# Editing a nanobody against LppE

The surface this nanobody covers on LppE, a probable lipoprotein from Mycobacterium tuberculosis, is a patch of beta strands and neighbouring loops that mixes aromatic, aliphatic and polar side chains. All structures here are modelled, and the binding outcomes are computed from them rather than measured.

Target sequence: CGQAQTVPRKAARLTIDGVTHTTRPATCSQEHSYRTIDIRNHDSTVQAVVLLSGDRVIPQWVKIRNVDGFNGSFWHGGVGNARADRARNTYTVAGSAYGISSKKPNTVVSTDFNILAEC

Starting nanobody: QLQLVETGGGLVKPGGSLRLSCVVSGFIFRRLVLAWVRQAPGKELEWVSSILTFLGTGYYEDSVKGRFTISTDNAKNTLYLQMSSLKPEDTAVYYCARISYESGEMDYWGQGTQVTVSS

Folding the sequences together gives this model.
């Protein structure tokens, strides 16, 4: 009754500013109607939170930490923009985030992101 | 209306420590990019440190790395700058400011708080 029947999920895909990273499979969790998708790649992390409302998948935030020196966020009703979709257990979350690149830490930049992950 | 109010400045001996506070009102605090900027007598404004309040990620000018720590208390809408190993060249008026997501420029400033490092 252990893990014998579990098929590993596919690697996650993370595209930030046009650069694609193939990473370990995402870690997913659920609290009420919110699905959290966590992607970790060495020192980099990306978290996406979506609201599941009937058939709609509504992105709430995306938090990007240290991906190619970029740290930034999208926030529903606030900074950035995003769209999300789900097909079976596969999620896509794409949009733009605002944040800081380590190369120019005294200003803010907008950076496109695309997240593809299985839960 | 956004308001930023700095406190915590004062006179301190070299090698000493001081914590500056900046209370922010009129904005959603956890969606801000905030900075500390200082101006020594007769000198230009100098960026010191920035933080992404939603992510907690901080950035520092080279001369203060390892001595200053930027942080926030989101429950109190407060930005901090913990200064240690203070030097006479740290003497300045310290301002907190918001970095605009749209322009990348600092568009809202506090009134400043004086820090004097002297024997």
């Amino acid at each position: 009754c252990g893990q014998a029947q579990t098929v590993p999920r596919k690697a996650a895909r993370l595209t930030i500013d046009g650069v694609t990273h193939t990473t370990r499979p995402a870690t997913c969790s659920q609290e009420h109607s919110y699905r959290t998708i966590d992607i970790r790649n060495h020192d980099s992390t990306v978290q996406a939170v979506v609201l599941l409302s009937g058939d709609r998948v509504i992105p709430q935030w995306v938090k990007i930490r240290n991906v190619d020196g970029f740290n930034g966020s999208f926030w529903h009703g606030g900074v950035g923009n995003a769209r999300a979709d789900r097909a079976r257990n596969t999620y896509t979350v794409a949009g733009s985030a605002y944040g800081i690149s380590s190369k120019k830490p005294n200003t803010v930049v907008s950076t496109d992101f695309n997240i593809l992950a299985e839960c | 209306q956004l308001q930023l109010v700095e406190t915590g400045g004062g006179l301190v001996k070299p090698g000493g420590s001081l914590r500056l506070s900046c209370v922010v009102s009129g904005f959603i605090f956890r969606r801000l990019v905030l900075a500390w900027v200082r101006q020594a007598p007769g000198k230009e404004l100098e960026w010191v440190s920035s933080i992404l309040t939603f992510l907690g990620t901080g950035y520092y000018e080279d001369s203060v790395k390892g001595r200053f720590t930027i942080s926030t208390d989101n429950a109190k809408n407060t930005l901090y700058l913990q200064m240690s190993s203070l030097k006479p060249e740290d003497t300045a008026v310290y301002y907190c400011a918001r970095i605009s997501y749209e322009s990348g420029e600092m568009d809202y400033w506090g009134q400043g708080t004086q820090v004097t490092v002297s024997s």

Numbering runs sequentially along each chain and follows no antibody scheme. Target residues are labelled as such; all others belong to the binder. Each candidate is compared with the parent sequence, meaning the best design so far.

## Around the three CDRs

If the binder is given Y59W, I99S and G104H, it is predicted to bind worse than the parent sequence. These edits enlarge a CDR2 ring and add polar side chains to CDR3. Neither design docks reliably, so contacts cannot explain the loss.

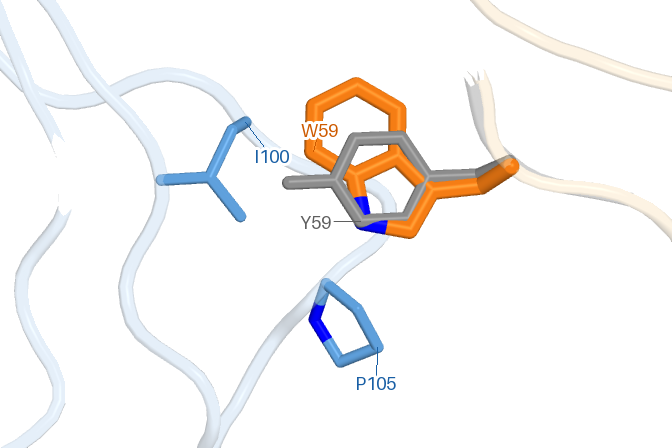
Y59W near target Ile100 and Pro105, with the old binder laid onto the new pose, the old side chain gray, the new one orange and target residues blue. Here and below, any dashes link polar atoms that lie close in one sampled model; a bond that most other predictions lack is treated as absent in the text.

With F54L in place, the binder is predicted to roughly match the parent sequence. Trading this CDR2 ring for a smaller hydrophobic side chain leaves the pose uncertain, and Phe54 stays.

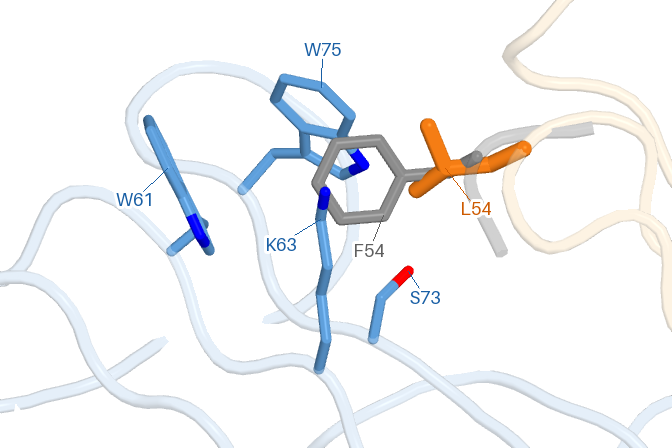
F54L with target Trp61, Lys63, Ser73 and Trp75.

The I99E form is expected to grip LppE less tightly. It puts a negative charge at a hydrophobic CDR3 position, but there is no trustworthy pose to show what that charge meets.

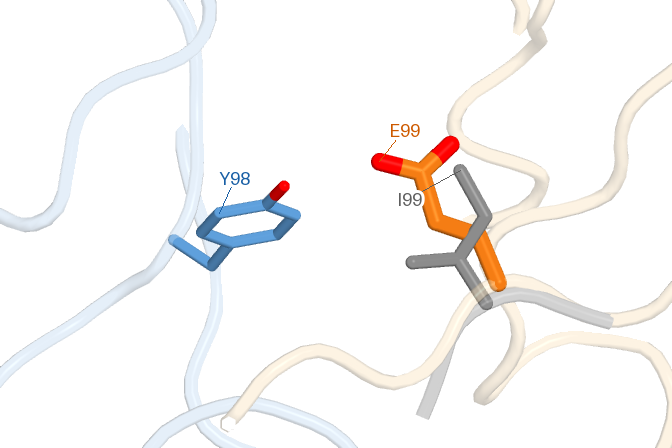
I99E near target Tyr98, with the old binder laid onto the new pose.

Introducing L55W, Y59S and Y101V lowers predicted binding. CDR2 gains one aromatic side chain and loses another, while CDR3 loses a tyrosine. Docking remains unresolved, and the starting design is still the parent sequence.

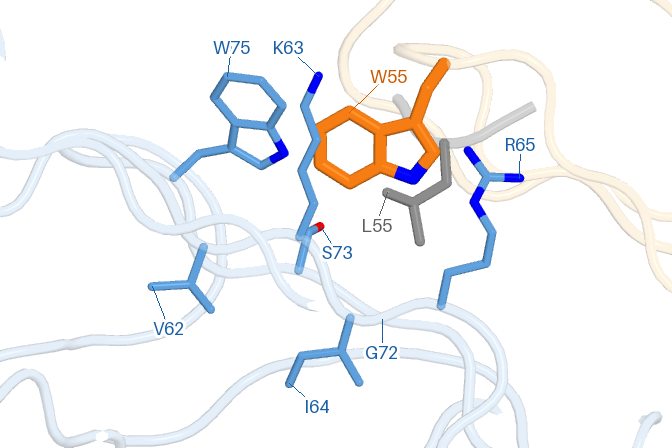
L55W with target Lys63, Arg65, Ser73 and Trp75.

Following R31L, the binder is predicted to bind far more tightly. A well-defined pose appears, with Leu31 of CDR1 resting against target Trp75. Leucine plausibly suits that broad ring because it can cover it without burying a charge, although the old arginine's contacts are unknown. This candidate becomes the parent sequence.

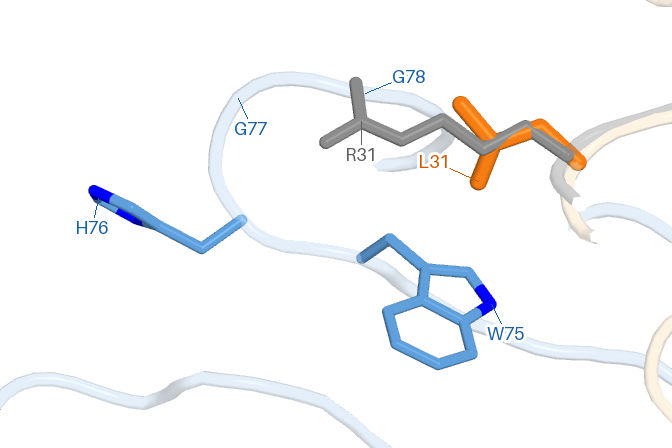
R31L with target Trp75, His76, Gly77 and Gly78.

## The target's aromatic residues and the Pro105 loop

The computed outcome of I99L and Y101I is essentially no change in binding. In CDR3, position 99 keeps target Val108 and trades target Thr107 for target Asn106. Ile101 retains the tyrosine's contacts with target Val79 and Tyr98 and adds target Val108, while Leu31 reaches target Val79. Aliphatic side chains seem adequate here, but the parent sequence stays.

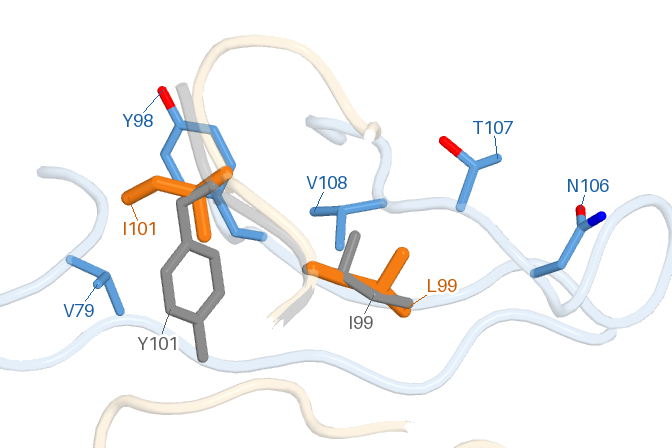
Y101I and I99L with target Val79, Tyr98, Asn106, Thr107 and Val108.

If the binder is given R30M, Y59M and Y101F, it is expected to bind worse. Met30 still meets target Trp75, and Phe101 keeps target Tyr98 while exchanging target Val79 for target Val108. Met59 preserves the tyrosine's packing but loses its hydrogen bonds to target Asn71 and the backbone of target Ile100. That is a plausible cost, though other contacts shift too and no edit is isolated.

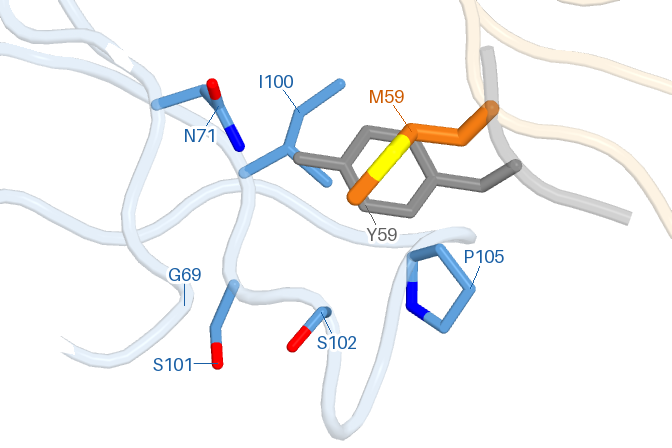
Y59M with target Asn71, Ile100, Ser102 and Pro105.

With S50V in place, the binder falls far below the parent sequence in predicted binding. Ser50 in CDR2 hydrogen-bonds to the backbone of target Pro105. Valine cannot make that bond and is bulkier, either of which could explain why the model no longer settles on a pose.

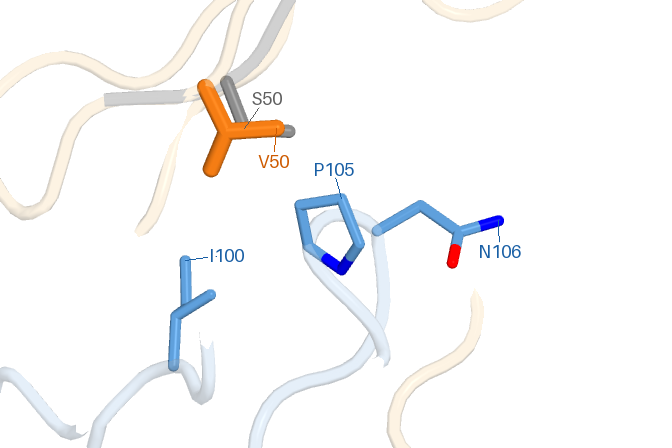
S50V with target Ile100, Pro105 and Asn106.

## CDR2 and its neighbours along the strands

The R30I, L52I and T57I form is predicted to grip LppE more tightly. Ile30 keeps the contact with target Trp75, Ile52 keeps target Asn71 and Ile100 while leaving target Gly99, and Ile57 stays against target Asn71. With no new partners, the contacts do not explain the gain, though isoleucine may be cheaper to bury than arginine or threonine. All three edits enter the parent sequence.

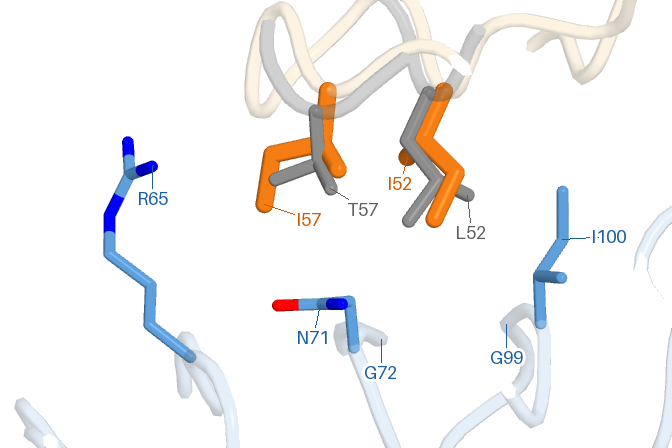
L52I and T57I with target Arg65, Asn71, Gly99 and Ile100.

Introducing I52H, L55E and I57W sharply lowers predicted binding. His52 gains a hydrogen bond to target Ser73, Trp57 gains one to target Asn71, and Glu55 forms salt bridges with target Lys63 and Arg65. However, position 55 loses its packing against target Asn71 and Gly72 and its backbone hydrogen bond to target Arg65. The new polar contacts may not repay those losses and the cost of shedding water.

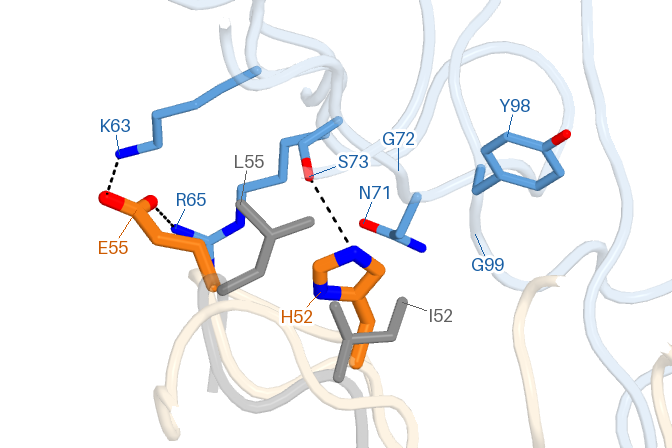
L55E and I52H with target Lys63, Arg65, Asn71 and Ser73.

Following F54W, L55W and Y101V, the binder is expected to bind far less tightly, and its placement becomes uncertain. In the parent sequence, Phe54 lies against target Lys63, Ser73 and Trp75, with Leu55 alongside. Adjacent tryptophans may crowd these strands, or Val101 may cover target Val79 and Tyr98 poorly.

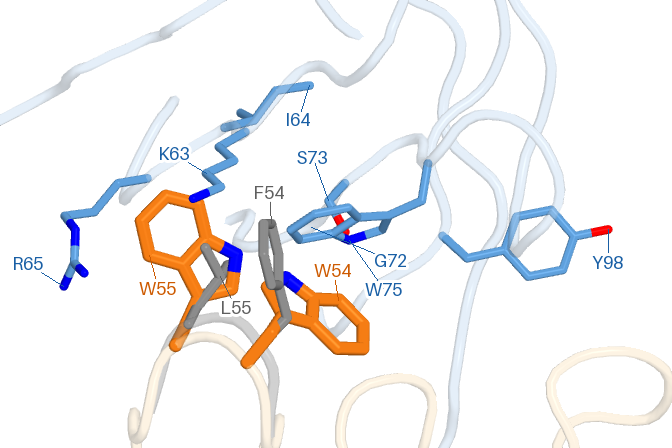
L55W and F54W with target Lys63, Arg65, Ser73 and Trp75.

The predicted outcome of I30P and Y59M is a loss of binding. Pro30 still touches target Trp75, and Met59 keeps target Ile100 and Pro105 but lacks the hydrogen bond to target Asn71. Both Met59 candidates thus hint that the tyrosine hydroxyl matters, though proline could also strain CDR1.

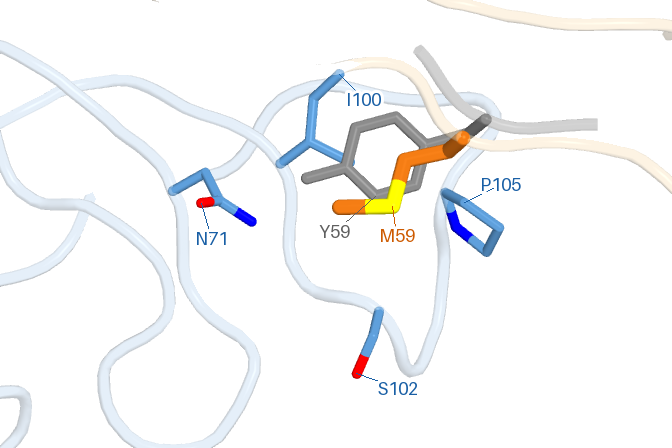
Y59M with target Asn71, Ile100, Ser102 and Pro105.

If the binder is given I30V and V33T, it is predicted to bind slightly worse. The shorter Val30 no longer stays in touch with target Trp75, while Thr33 brings a hydroxyl to valine's hydrophobic partners, target Ile100 and Val108. Either CDR1 edit could account for the small cost.

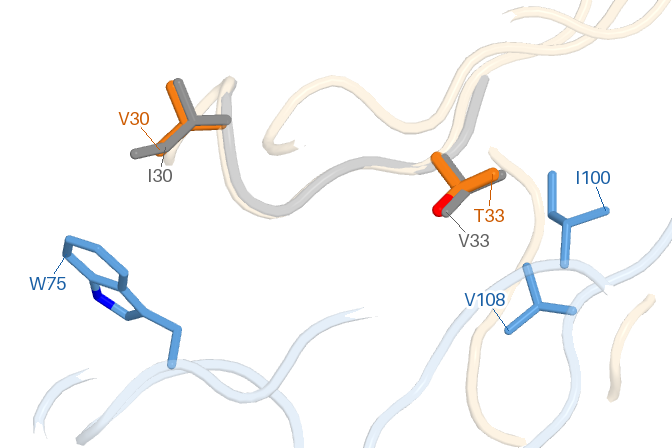
V33T and I30V with target Trp75, Ile100 and Val108.

With V33I, L55E and Y59L in place, the binder is predicted to greatly underperform the parent sequence and has no dependable pose. The edits add bulk where Val33 meets target Ile100 and Val108, put a charge in Leu55's place and remove Tyr59's hydrogen-bonding group. Both Glu55 candidates fare very poorly in the predictions, but neither isolates that edit.

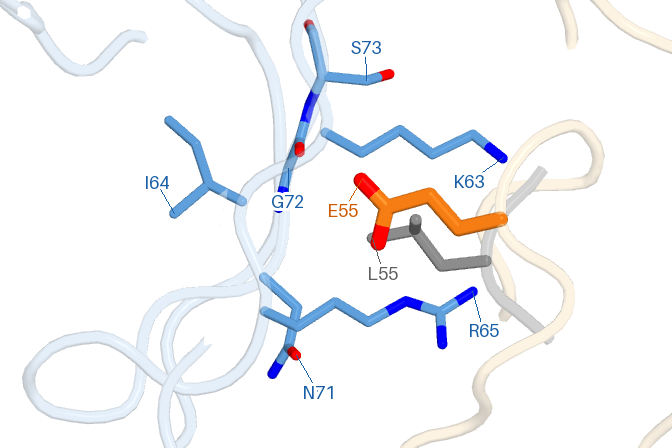
L55E with target Lys63, Arg65, Asn71 and Gly72.

The I52S, F54W and I99T form is expected to grip far less tightly, again without a settled pose. Small polar side chains replace the isoleucines that cover target Asn71 and Ile100 from CDR2 and target Thr107 and Val108 from CDR3. Lost hydrophobic contact and the larger ring at position 54 are both possible causes.

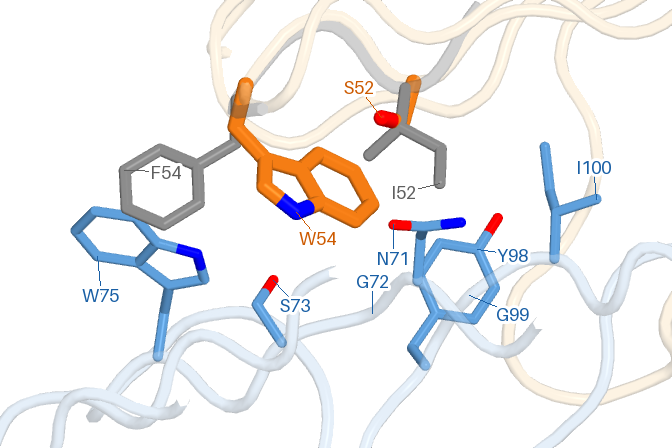
F54W and I52S with target Asn71, Ser73, Trp75 and Ile100.

## Around target Val108 and Ser73

Introducing G104L leaves predicted binding about the same. This CDR3 position keeps its backbone hydrogen bond to target Thr107, and the new side chain reaches target Val108. Losses elsewhere, including Ser50's bond to target Pro105, may offset that addition. Gly104 stays.

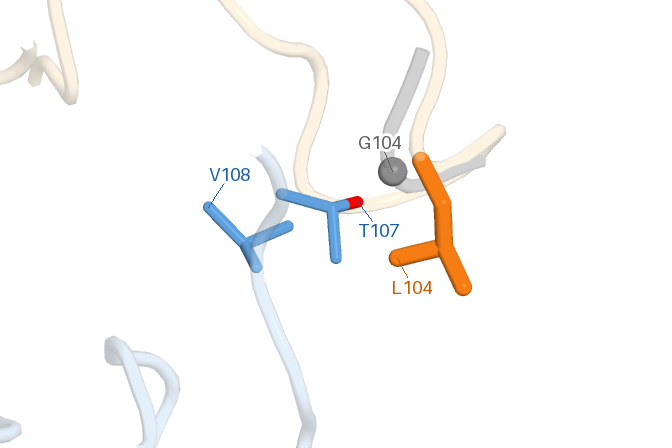
G104L with target Thr107 and Val108.

Following F54D and I99L, the binder is predicted to bind more tightly. Asp54 gives up the phenylalanine's packing against target Lys63 and Ser73, stays against target Trp75, and hydrogen-bonds to target Ser73 and Trp75. A carboxylate is a natural acceptor for a serine hydroxyl and an indole NH. Meanwhile, Leu99 adds target Asn106 to its contacts with target Thr107 and Val108. Either edit may contribute, and both enter the parent sequence.

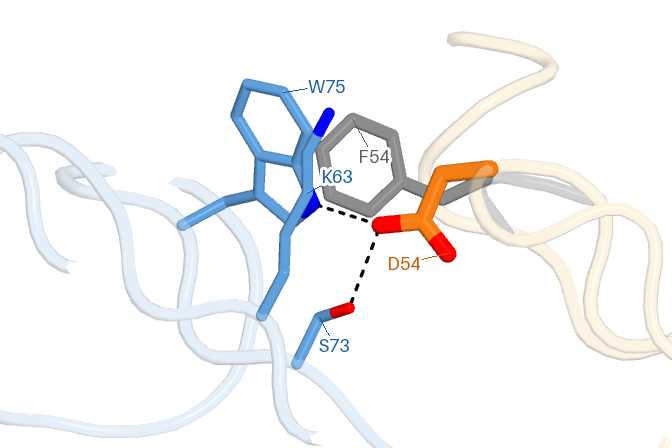
F54D with target Lys63, Ser73 and Trp75.

The computed outcome of D54S, L99I and S103T is weaker binding. Ser54 keeps the hydrogen bond to target Ser73 but loses the one to target Trp75. Ile99 loses target Asn106, and Ser50's bond to target Pro105 also disappears. Position 103 in CDR3 makes no lasting contact before or after, so the other edits are likelier causes.

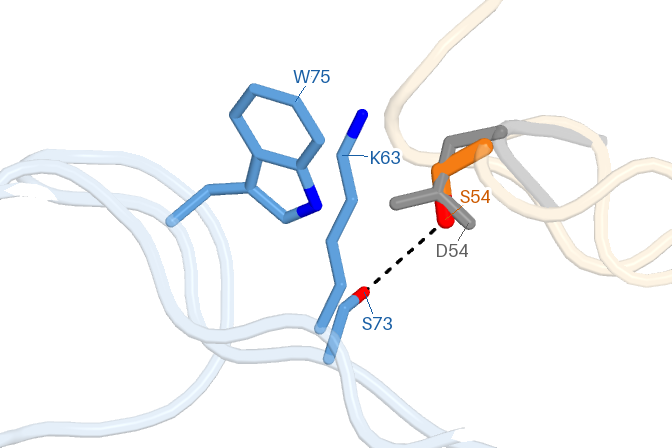
D54S with target Lys63, Ser73 and Trp75.

If the binder is given T53I, D54G and L99I, it is expected to bind about as well as the parent sequence, which is retained. Position 53 has no persistent partner in either form, Gly54 only grazes target Lys63 and Trp75, and Ile99 again loses target Asn106. The contacts do not explain this tolerance, which warns against treating Asp54's hydrogen bonds or Leu99 as essential.

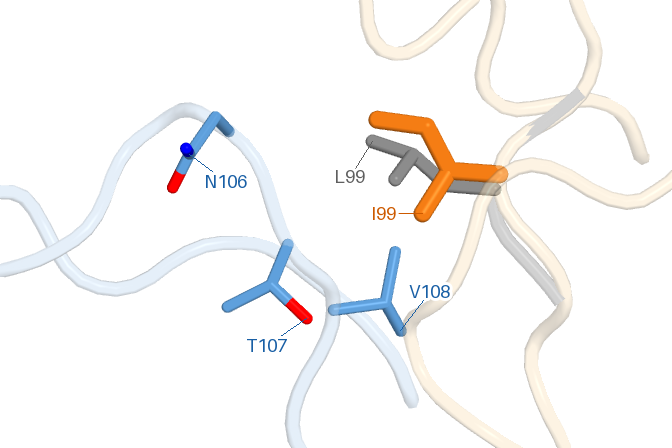
L99I with target Asn106, Thr107 and Val108.

## The whole interface

The best design carries R30I, R31L, L52I, F54D, T57I and I99L. It has a confidently modelled interface and is predicted to bind far better than the starting nanobody.

Final sequence: QLQLVETGGGLVKPGGSLRLSCVVSGFIFILLVLAWVRQAPGKELEWVSSIITDLGIGYYEDSVKGRFTISTDNAKNTLYLQMSSLKPEDTAVYYCARLSYESGEMDYWGQGTQVTVSS

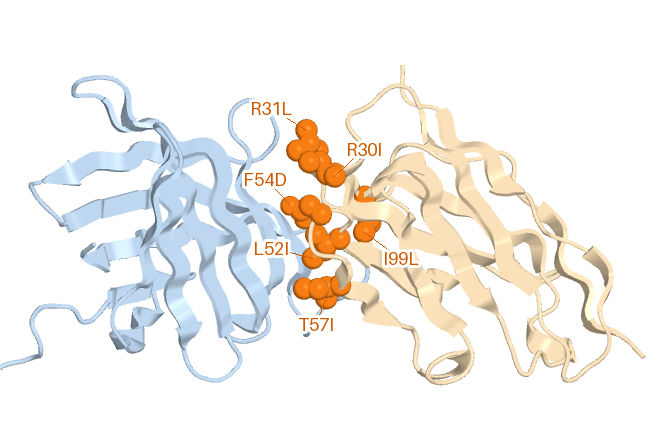
The final complex, with the target pale blue, the binder pale orange and side chains that differ from the start as orange spheres.

The predictions favor aliphatic side chains in CDR1. Leu31, against target Trp75, Gly78 and Val79, has the clearest support because that edit alone gives a large computed gain. Ile30 shares target Trp75, and Val33 covers target Ile100 and Val108.

In CDR2, they favor medium-sized hydrophobic residues at positions 52, 55 and 57 around target Asn71, together with the hydrogen-bonding Ser50 and Tyr59. Position 54 is less settled: aspartate complements target Ser73 and Trp75, yet a candidate with glycine is predicted to do about as well.

Along the target loop from Pro105 to Val108, the favored design uses framework Trp47, leucine or isoleucine at position 99, and the backbone of position 104. Tyr101 covers target Val79 and Tyr98, where isoleucine also appears tolerable.

The predictions argue most directly against valine at position 50. They also disfavor combinations that remove Tyr59, place tryptophan at 54 or 55, make 52 or 99 polar, or put glutamate at 55, even when it forms salt bridges with the target.